Q: The target is a LytTR family transcriptional regulator DNA-binding domain-containing protein from Paenibacillus.

Target sequence: MLTVSKDVDGKCGKVDLPIQDILYMSYDRWKERVIIHTFHGVFYQVGTLKFWETLLNNSGCNFLNVDRSNSINMEKVVLMNSVFRVAYFSHDISKDSPKCQIAIRRYEEVAQTLNFFNPNIVFVT

Starting binder: NKDKEEREIIVDLGKSYLASQVQEEIDMDEDDYEELLKLIDEKMEKLASKAKNAEMLYKLWLMEADKITEELIEEIREYQRAKQ

Predicted complex (target, then binder):
Amino acid sequence: MLTVSKDVDGKCGKVDLPIQDILYMSYDRWKERVIIHTFHGVFYQVGTLKFWETLLNNSGCNFLNVDRSNSINMEKVVLMNSVFRVAYFSHDISKDSPKCQIAIRRYEEVAQTLNFFNPNIVFVT
Amino acid sequence: NKDKEEREIIVDLGKSYLASQVQEEIDMDEDDYEELLKLIDEKMEKLASKAKNAEMLYKLWLMEADKITEELIEEIREYQRAKQ
């Protein structure tokens, strides 16, 4: 369980979130918040992306940094689109499906790491 | 209908791709980023208007994504210079 804010400023209170619900974490540099992405919505935490990635990885998670602003839960990736360089966490894609963008300079490295971690990930073009 | 949904997915993916690519090349403040999002919307709307269906839109994206990226980088740099 991880305690997170429902909104950027803490005005709507907290939620206790199972860490296995986290699909990926992003960082909003202007709001200075880590954004926690789940199938049920987004949540917020103070601190840095590196701090939370480190903490969760030392707590049994497998987060991978994929660009300056994103850290992806490798256990949750099911589909990769190699044309747009995005990771998806579900198979039936709609415009509202959670997705994590991957830096072009990191894509081949990230794709190889994800494929080694979980050979069942589907790669599409 | 299915074609409309597929076109919307391609447009959304293109916007995400372009925002990521330009941010890797240019340090931006929040105002610069809002301008970038506006320009991206315009580029993707223009690209989509050239395509009669999702298959054509995807092919146009493959051909033009690098050029569109370069245009956005230059346009944001001009925007930053003009703000001075």

All structures and binding effects here are computed estimates, which only experiments could confirm.

Step 1 is Q23E/Y58H. The binder's Gln23 makes a backbone hydrogen bond with target Arg68, and its Tyr58, in helix 3, rests on target Val83 and Phe84. What happens?

A: The pair is favored by the calculation and becomes the baseline. Glu23 only grazes Arg68, and His58 only grazes Val83, Phe84 and Thr125. An acid may suit the nearby arginine, but these lighter contacts don't explain the gain.

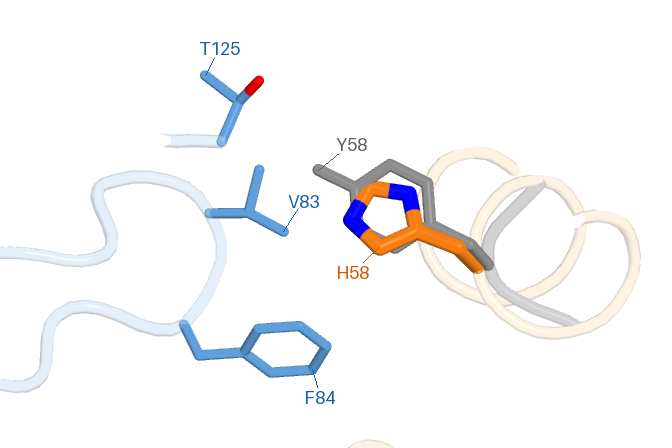
Y58H beside target Val83, Phe84 and Thr125, with the old side chain gray, the new one orange and the target blue. Dashes in these pictures mark polar contacts in a single prediction; the description keeps to bonds found in a majority of the models.

Q: Step 2 is L13I/W61E. The binder's Leu13, in helix 1, packs against target Phe84, Val86 and Lys99, and its Trp61 meets Phe84 from helix 3. How does that fare?

A: It is strongly disfavored. Ile13 leaves Lys99 and reaches target Asn81 and Tyr88, while Glu61 still touches Phe84. A charged carboxylate is probably a poor substitute for a broad ring against phenylalanine, though either change could be responsible.

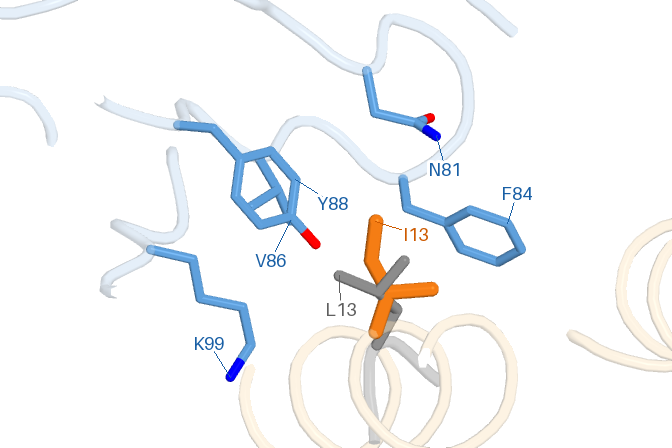
L13I with target Asn81, Phe84, Val86, Tyr88 and Lys99.

Q: Step 3 is D12N/L13M/E30P. Besides Leu13, this replaces the binder's Asp12, salt-bridged to target Lys99, and its Glu30, which lies on target Trp30. What follows?

A: The calculation strongly disfavors it. Asn12 loses the bridge, Met13 packs on target Phe84 and Tyr88, and Pro30 stays on Trp30. Proline might also constrain helix 2, but the causes can't be separated.

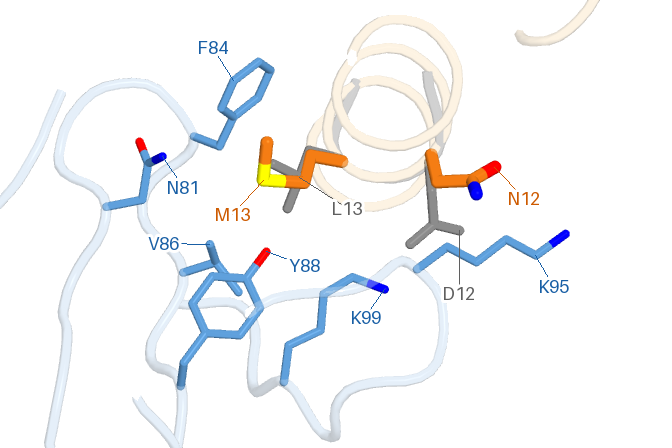
L13M and D12N near target Phe84, Tyr88, Lys95 and Lys99.

Q: Step 4 is Q21A/E30K/Y33F. The binder's Gln21 touches target Ile104, while Glu30 and Tyr33 in helix 2 both contact target Trp30. What is the result?

A: It is favored by the calculation, and all three changes join the baseline. Lys30 and Phe33 stay on Trp30. Ala21 only brushes Ile104, but the binder's Ser20 now packs there, and its Glu24 gains a hydrogen bond to the backbone of target Arg105. A smaller residue at 21 may let helix 1 settle closer, though it isn't tested alone.

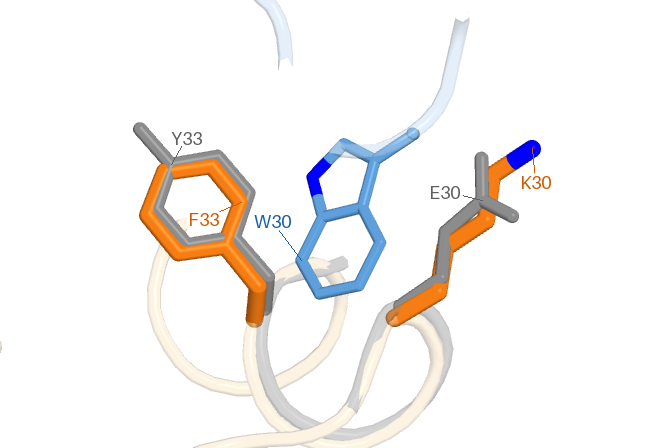
E30K and Y33F against target Trp30.

Q: Step 5 is L13A/E23Q/F33Y. In this baseline, the binder's Glu23 has a salt bridge with target Arg29 and a backbone hydrogen bond with Arg68. Leu13 still sits by target Phe84, and Phe33 by Trp30. Does the prediction move?

A: It is essentially unchanged, so the baseline stays. Ala13 touches only Phe84, Gln23 keeps just the backbone bond, and Tyr33 stays on Trp30. Leucine's bulk and the bridge both seem dispensable, although a new salt bridge from the binder's Glu24 to target Arg105 may compensate.

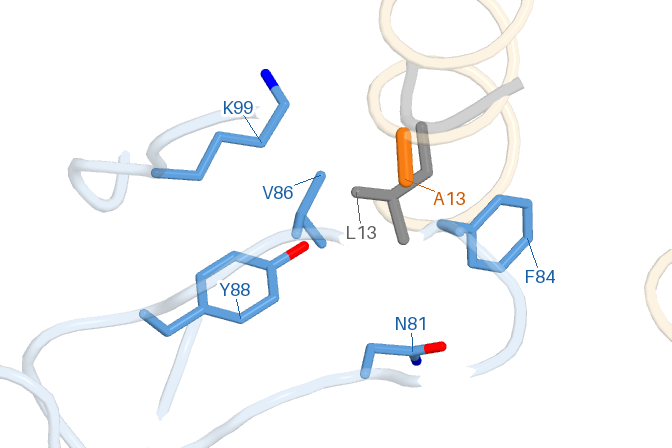
L13A near target Phe84, Val86 and Lys99.

Q: Step 6 is E23M/K30Q/W61Y, replacing the binder's partners for target Arg29 and Arg68, for Trp30, and for Phe84, respectively. How does it come out?

A: It is strongly disfavored by the calculation. Met23 has no lasting target contact, Gln30 remains on Trp30, and Tyr61 meets Val83 and Phe84. Both replacements of the binder's Trp61 come with large setbacks, suggesting its larger ring matters, but losing the polar contacts at 23 could contribute.

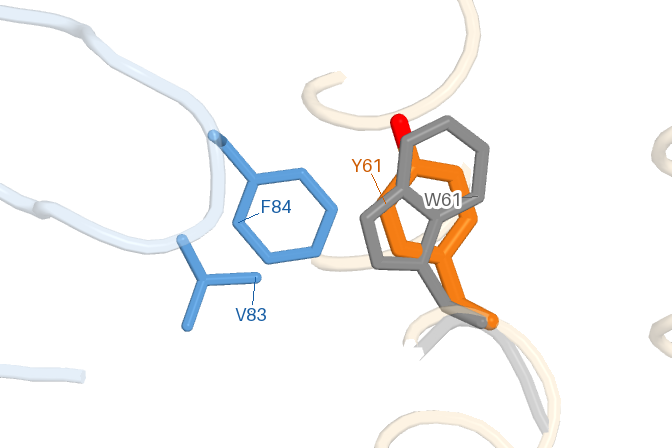
W61Y beside target Val83 and Phe84.

Q: Step 7 is L13V/E24I. Leu13 packs by target Phe84. The binder's Glu24 lies along target Ala103, Ile104 and Arg105, hydrogen bonding to the backbone of the latter two. What is predicted?

A: The pair is strongly disfavored. Val13 retains Phe84 and Lys99, while Ile24 merely touches Arg105. An isoleucine side chain cannot accept hydrogen bonds from the backbone at the start of this target helix, which is a plausible cause.

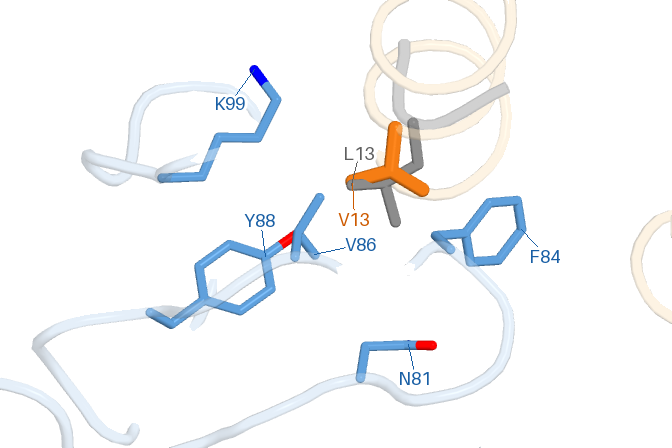
L13V near target Phe84, Val86 and Lys99.

Q: Step 8 is E5N/A21R/E24R. The binder's Glu5 skims target Ser94 and Lys95, Ala21 skims Ile104, and Glu24 holds the backbone of Ile104 and Arg105. What happens?

A: The calculation strongly disfavors this set. Asn5 grazes target Ile93 and Arg21 packs on Ile104. Arg24 loses the backbone bonds and brings positive charge close to Arg105, whose salt bridge with the binder's Glu25 disappears. Repulsion probably adds to the cost of the lost bonds.

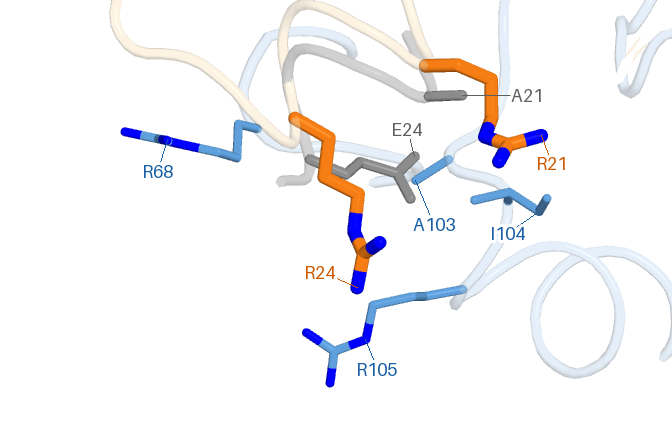
E24R and A21R with target Arg68, Ala103, Ile104 and Arg105.

Q: Step 9 is I9L/D12K/L13Q. The binder's Ile9 rests on target Ser94 and Lys95, Asp12 pairs with Lys99, and Leu13 contacts Phe84, Val86 and Lys99. What is the effect?

A: It is neither favored nor disfavored, and isn't kept. Leu9 moves to target Ile93, Lys12 hydrogen bonds to the Lys95 backbone, and Gln13 touches Phe84 while hydrogen bonding to Tyr88. These alternatives seem to make up for the lost bridge and packing.

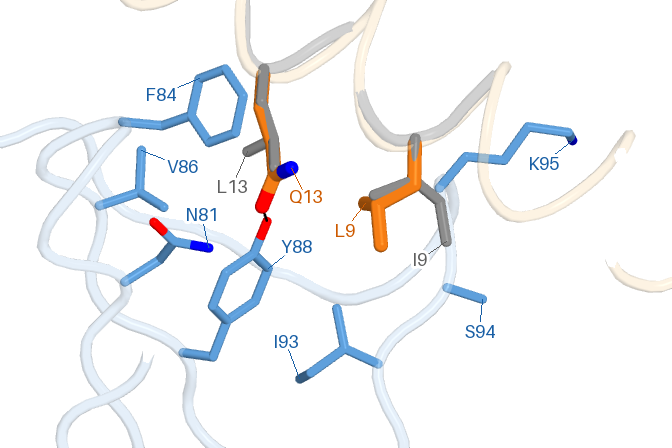
L13Q and I9L near target Phe84, Tyr88, Ile93 and Lys95.

Q: Step 10 is E5D/L13Y/S20N. The binder's Glu5 lightly touches target Ser94 and Lys95, Leu13 lies by Phe84, and Ser20 fits against Gln101 and Ile104. And the outcome?

A: It is strongly disfavored by the calculation. Asp5 loses steady contact. Tyr13 packs on target Phe84, Tyr88 and Lys99, hydrogen bonding to Tyr88, while Asn20 trades Ile104 for a hydrogen bond to target Asp67. Larger side chains at 13 or 20 may disturb the seating of helix 1 despite the new bonds.

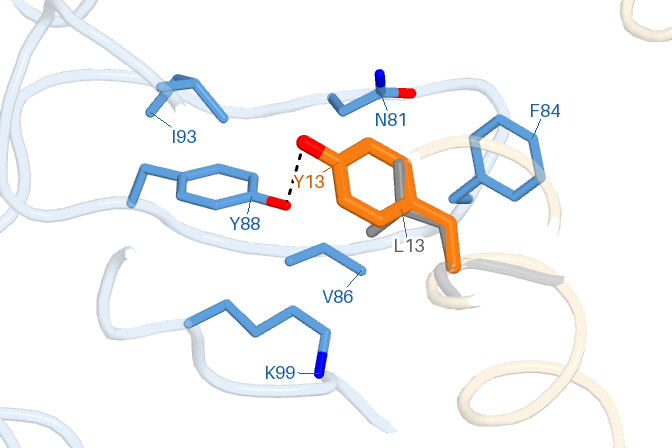
L13Y near target Phe84, Tyr88 and Lys99.

Q: Step 11 is E25L/M28L/K30V. The binder's Glu25 bridges to target Arg105, its loop residue Met28 makes a backbone hydrogen bond with Arg29, and Lys30 lies on Trp30. What results?

A: The prediction stays level, and so does the baseline. Leu25 packs on Arg105, Leu28 keeps the backbone bond, and Val30 stays on Trp30. The binder's Ala21 gains contacts with Ile104 and Arg105, perhaps offsetting the lost bridge.

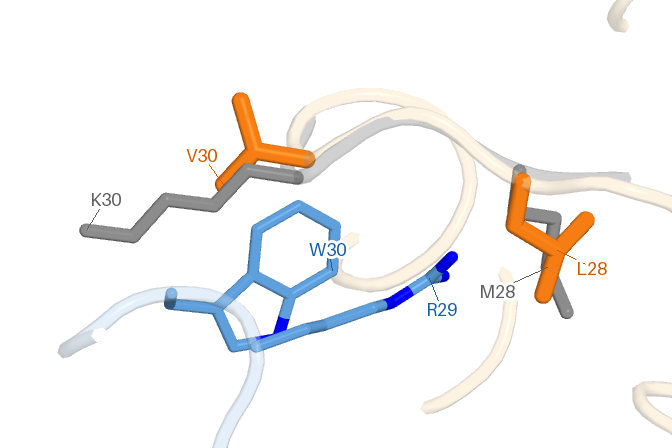
M28L and K30V beside target Arg29 and Trp30.

Q: Step 12 is E8A/E23D/K30L. The binder's Glu8 brushes target Lys95, Glu23 engages Arg29 and Arg68, and Lys30 touches Trp30. How does it compare?

A: The calculation has no real preference. Ala8 and Leu30 keep similar contacts. Asp23 forms salt bridges with both arginines, but the binder's Met28 loses its bond to Arg29, so the gain and loss may cancel.

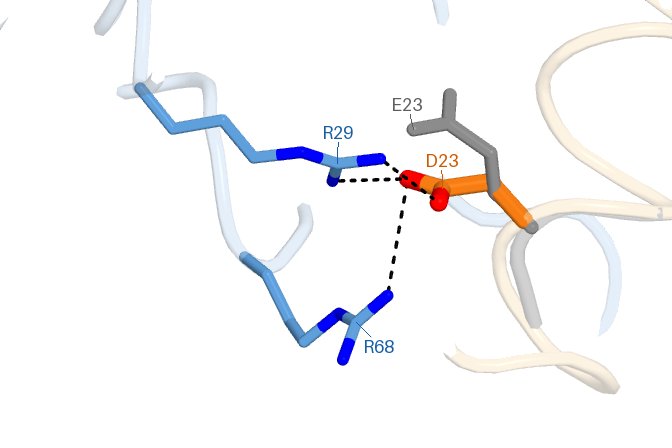
E23D with target Arg29 and Arg68.

Q: Step 13 is K30E/F33Y/K52D. The binder's Lys30 and Phe33 contact target Trp30, while Lys52 sits in a loop with no steady target contact. What happens?

A: It comes out about even. Glu30 and Tyr33 pack on Trp30, and Asp52 stays clear of the target. Since restoring the starting residues at 30 and 33 costs little, step 4's gain may owe most to Q21A.

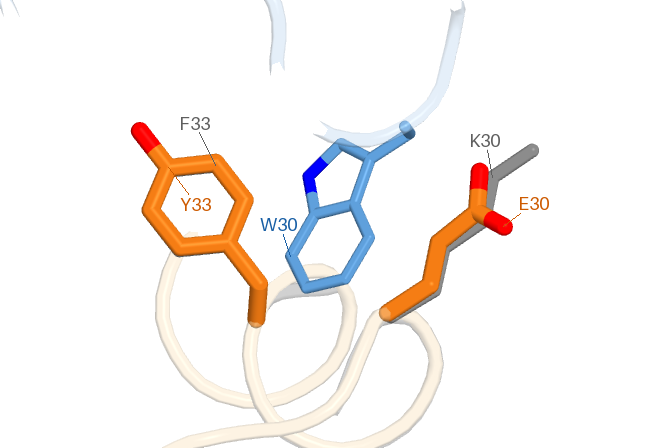
K30E and F33Y against target Trp30.

Q: Step 14 is Y17K/A21G/D27E. The binder's Tyr17 packs on target Phe84, Arg85 and Ile104 and has a backbone hydrogen bond with Gln101. Ala21 grazes Ile104, and Asp27 grazes Arg68. What is predicted?

A: It is strongly disfavored, and the binder can't be placed reliably, so its new contacts are unknown. Lysine would remove a central ring and put positive charge near Arg85, while glycine could loosen helix 1. Either might be responsible.

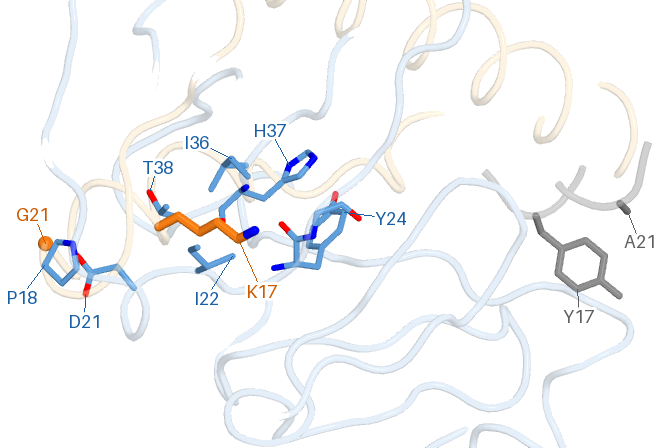
Y17K and A21G, with the variant laid onto the baseline's pose and target residues including Pro18, Ile22, Tyr24 and His37 drawn.

Q: Step 15 is S16L/K30F/L62T. The binder's Ser16 hydrogen bonds to target Gln101, Lys30 touches Trp30, and Leu62 packs on Val83. How does that fare?

A: It is neither favored nor disfavored. Leu16 packs on target Lys99, Phe30 stays on Trp30, and Thr62 only skims Val83. The bonds from binder positions 16 and 17 to Gln101 vanish, so new packing may be able to replace them.

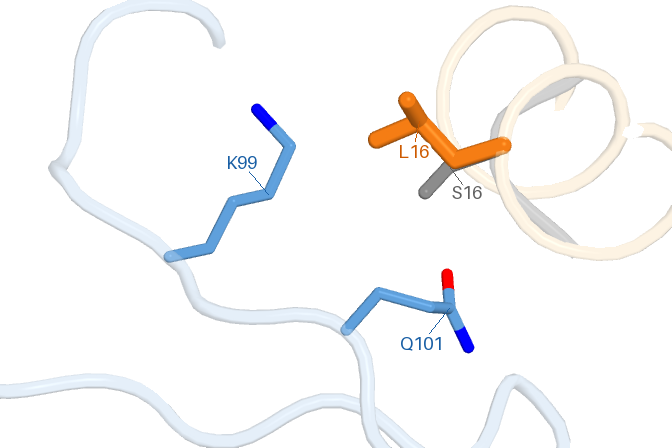
S16L with target Lys99 and Gln101.

Q: Step 16 is I10T/M28I/F33Y. The binder's Ile10 brushes target Phe84, Met28 has its backbone bond with Arg29, and Phe33 meets Trp30. What follows?

A: The calculation barely distinguishes it from the baseline. Thr10 and Tyr33 keep similar contacts, while Ile28 loses the bond and just grazes Arg29 and Trp30. That bond appears to contribute little.

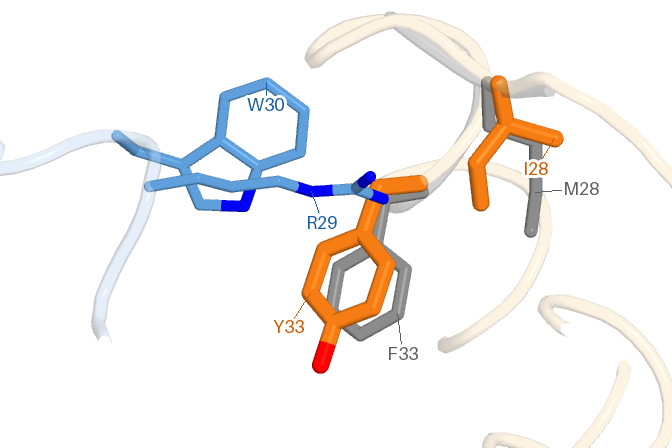
M28I and F33Y beside target Arg29 and Trp30.

Q: Step 17 is E5D/M28A/K30R, altering the binder's light touch on target Ser94 and Lys95, its backbone link with Arg29, and its packing on Trp30. What is the result?

A: There is no appreciable shift. Asp5 loses steady contact, Ala28 keeps the backbone bond, and Arg30 packs on Trp30. Methionine's side chain seems unnecessary. E5D is tolerated here, which points to L13Y or S20N in step 10.

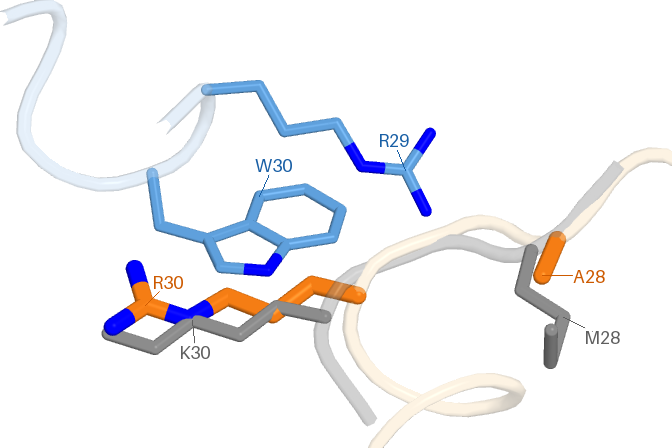
M28A and K30R beside target Arg29 and Trp30.

Q: Step 18 is E23Q/K30E. The binder's Glu23 engages target Arg29 and Arg68, and Lys30 lies on Trp30. What happens?

A: The outcome is about the same. Gln23 only brushes the arginines, and Glu30 stays on Trp30. The charge at 23 again looks optional, hinting that Y58H mattered in step 1, though it is never isolated.

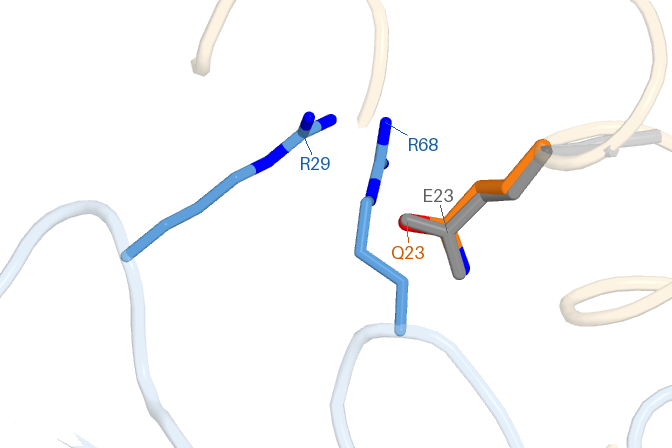
E23Q with target Arg29 and Arg68.

Q: Which design is best overall?

A: The baseline from step 4, carrying Q21A/Q23E/E30K/Y33F/Y58H. It is strongly favored by the calculation over the start, and its interface is predicted with confidence.

Final binder: NKDKEEREIIVDLGKSYLASAVEEEIDMDKDDFEELLKLIDEKMEKLASKAKNAEMLHKLWLMEADKITEELIEEIREYQRAKQ

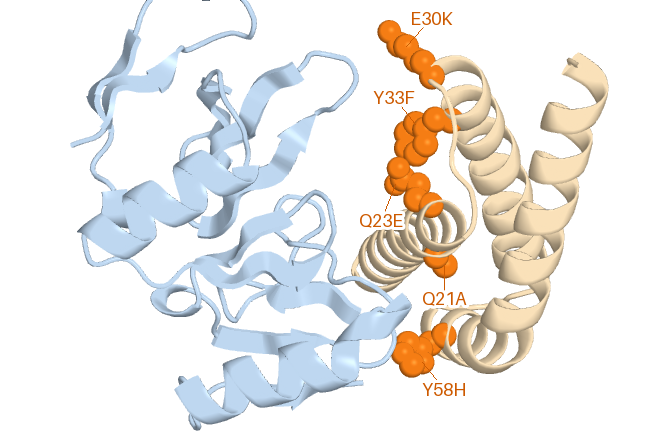
The final complex, with the target pale blue, the binder pale orange and side chains that differ from the start as orange spheres.

Q: What does this target want from a binder?

A: The predictions favor aromatic rings at binder positions 17 and 61, tyrosine and tryptophan, around target Phe84. They favor glutamate at 24, accepting hydrogen bonds from the backbone of target Ile104 and Arg105, with small Ser20 and Ala21 nearby. His58 stays beside target Val83. These preferences are inferred from grouped changes.

Binder position 13 accepts leucine, alanine or glutamine, whereas isoleucine, valine, methionine and tyrosine appear only in disfavored combinations. Position 23 accepts an acid or glutamine near target Arg29 and Arg68. Against target Trp30, binder position 30 takes many side chains, and 33 takes phenylalanine or tyrosine. The salt bridges from 12, 23 and 25 each look replaceable.

The predictions argue against removing the ring at 17, shrinking Trp61, or putting a hydrophobic or positive residue at 24. They also suggest caution with a larger residue at 20, glycine or arginine at 21, methionine at 23 and proline at 30.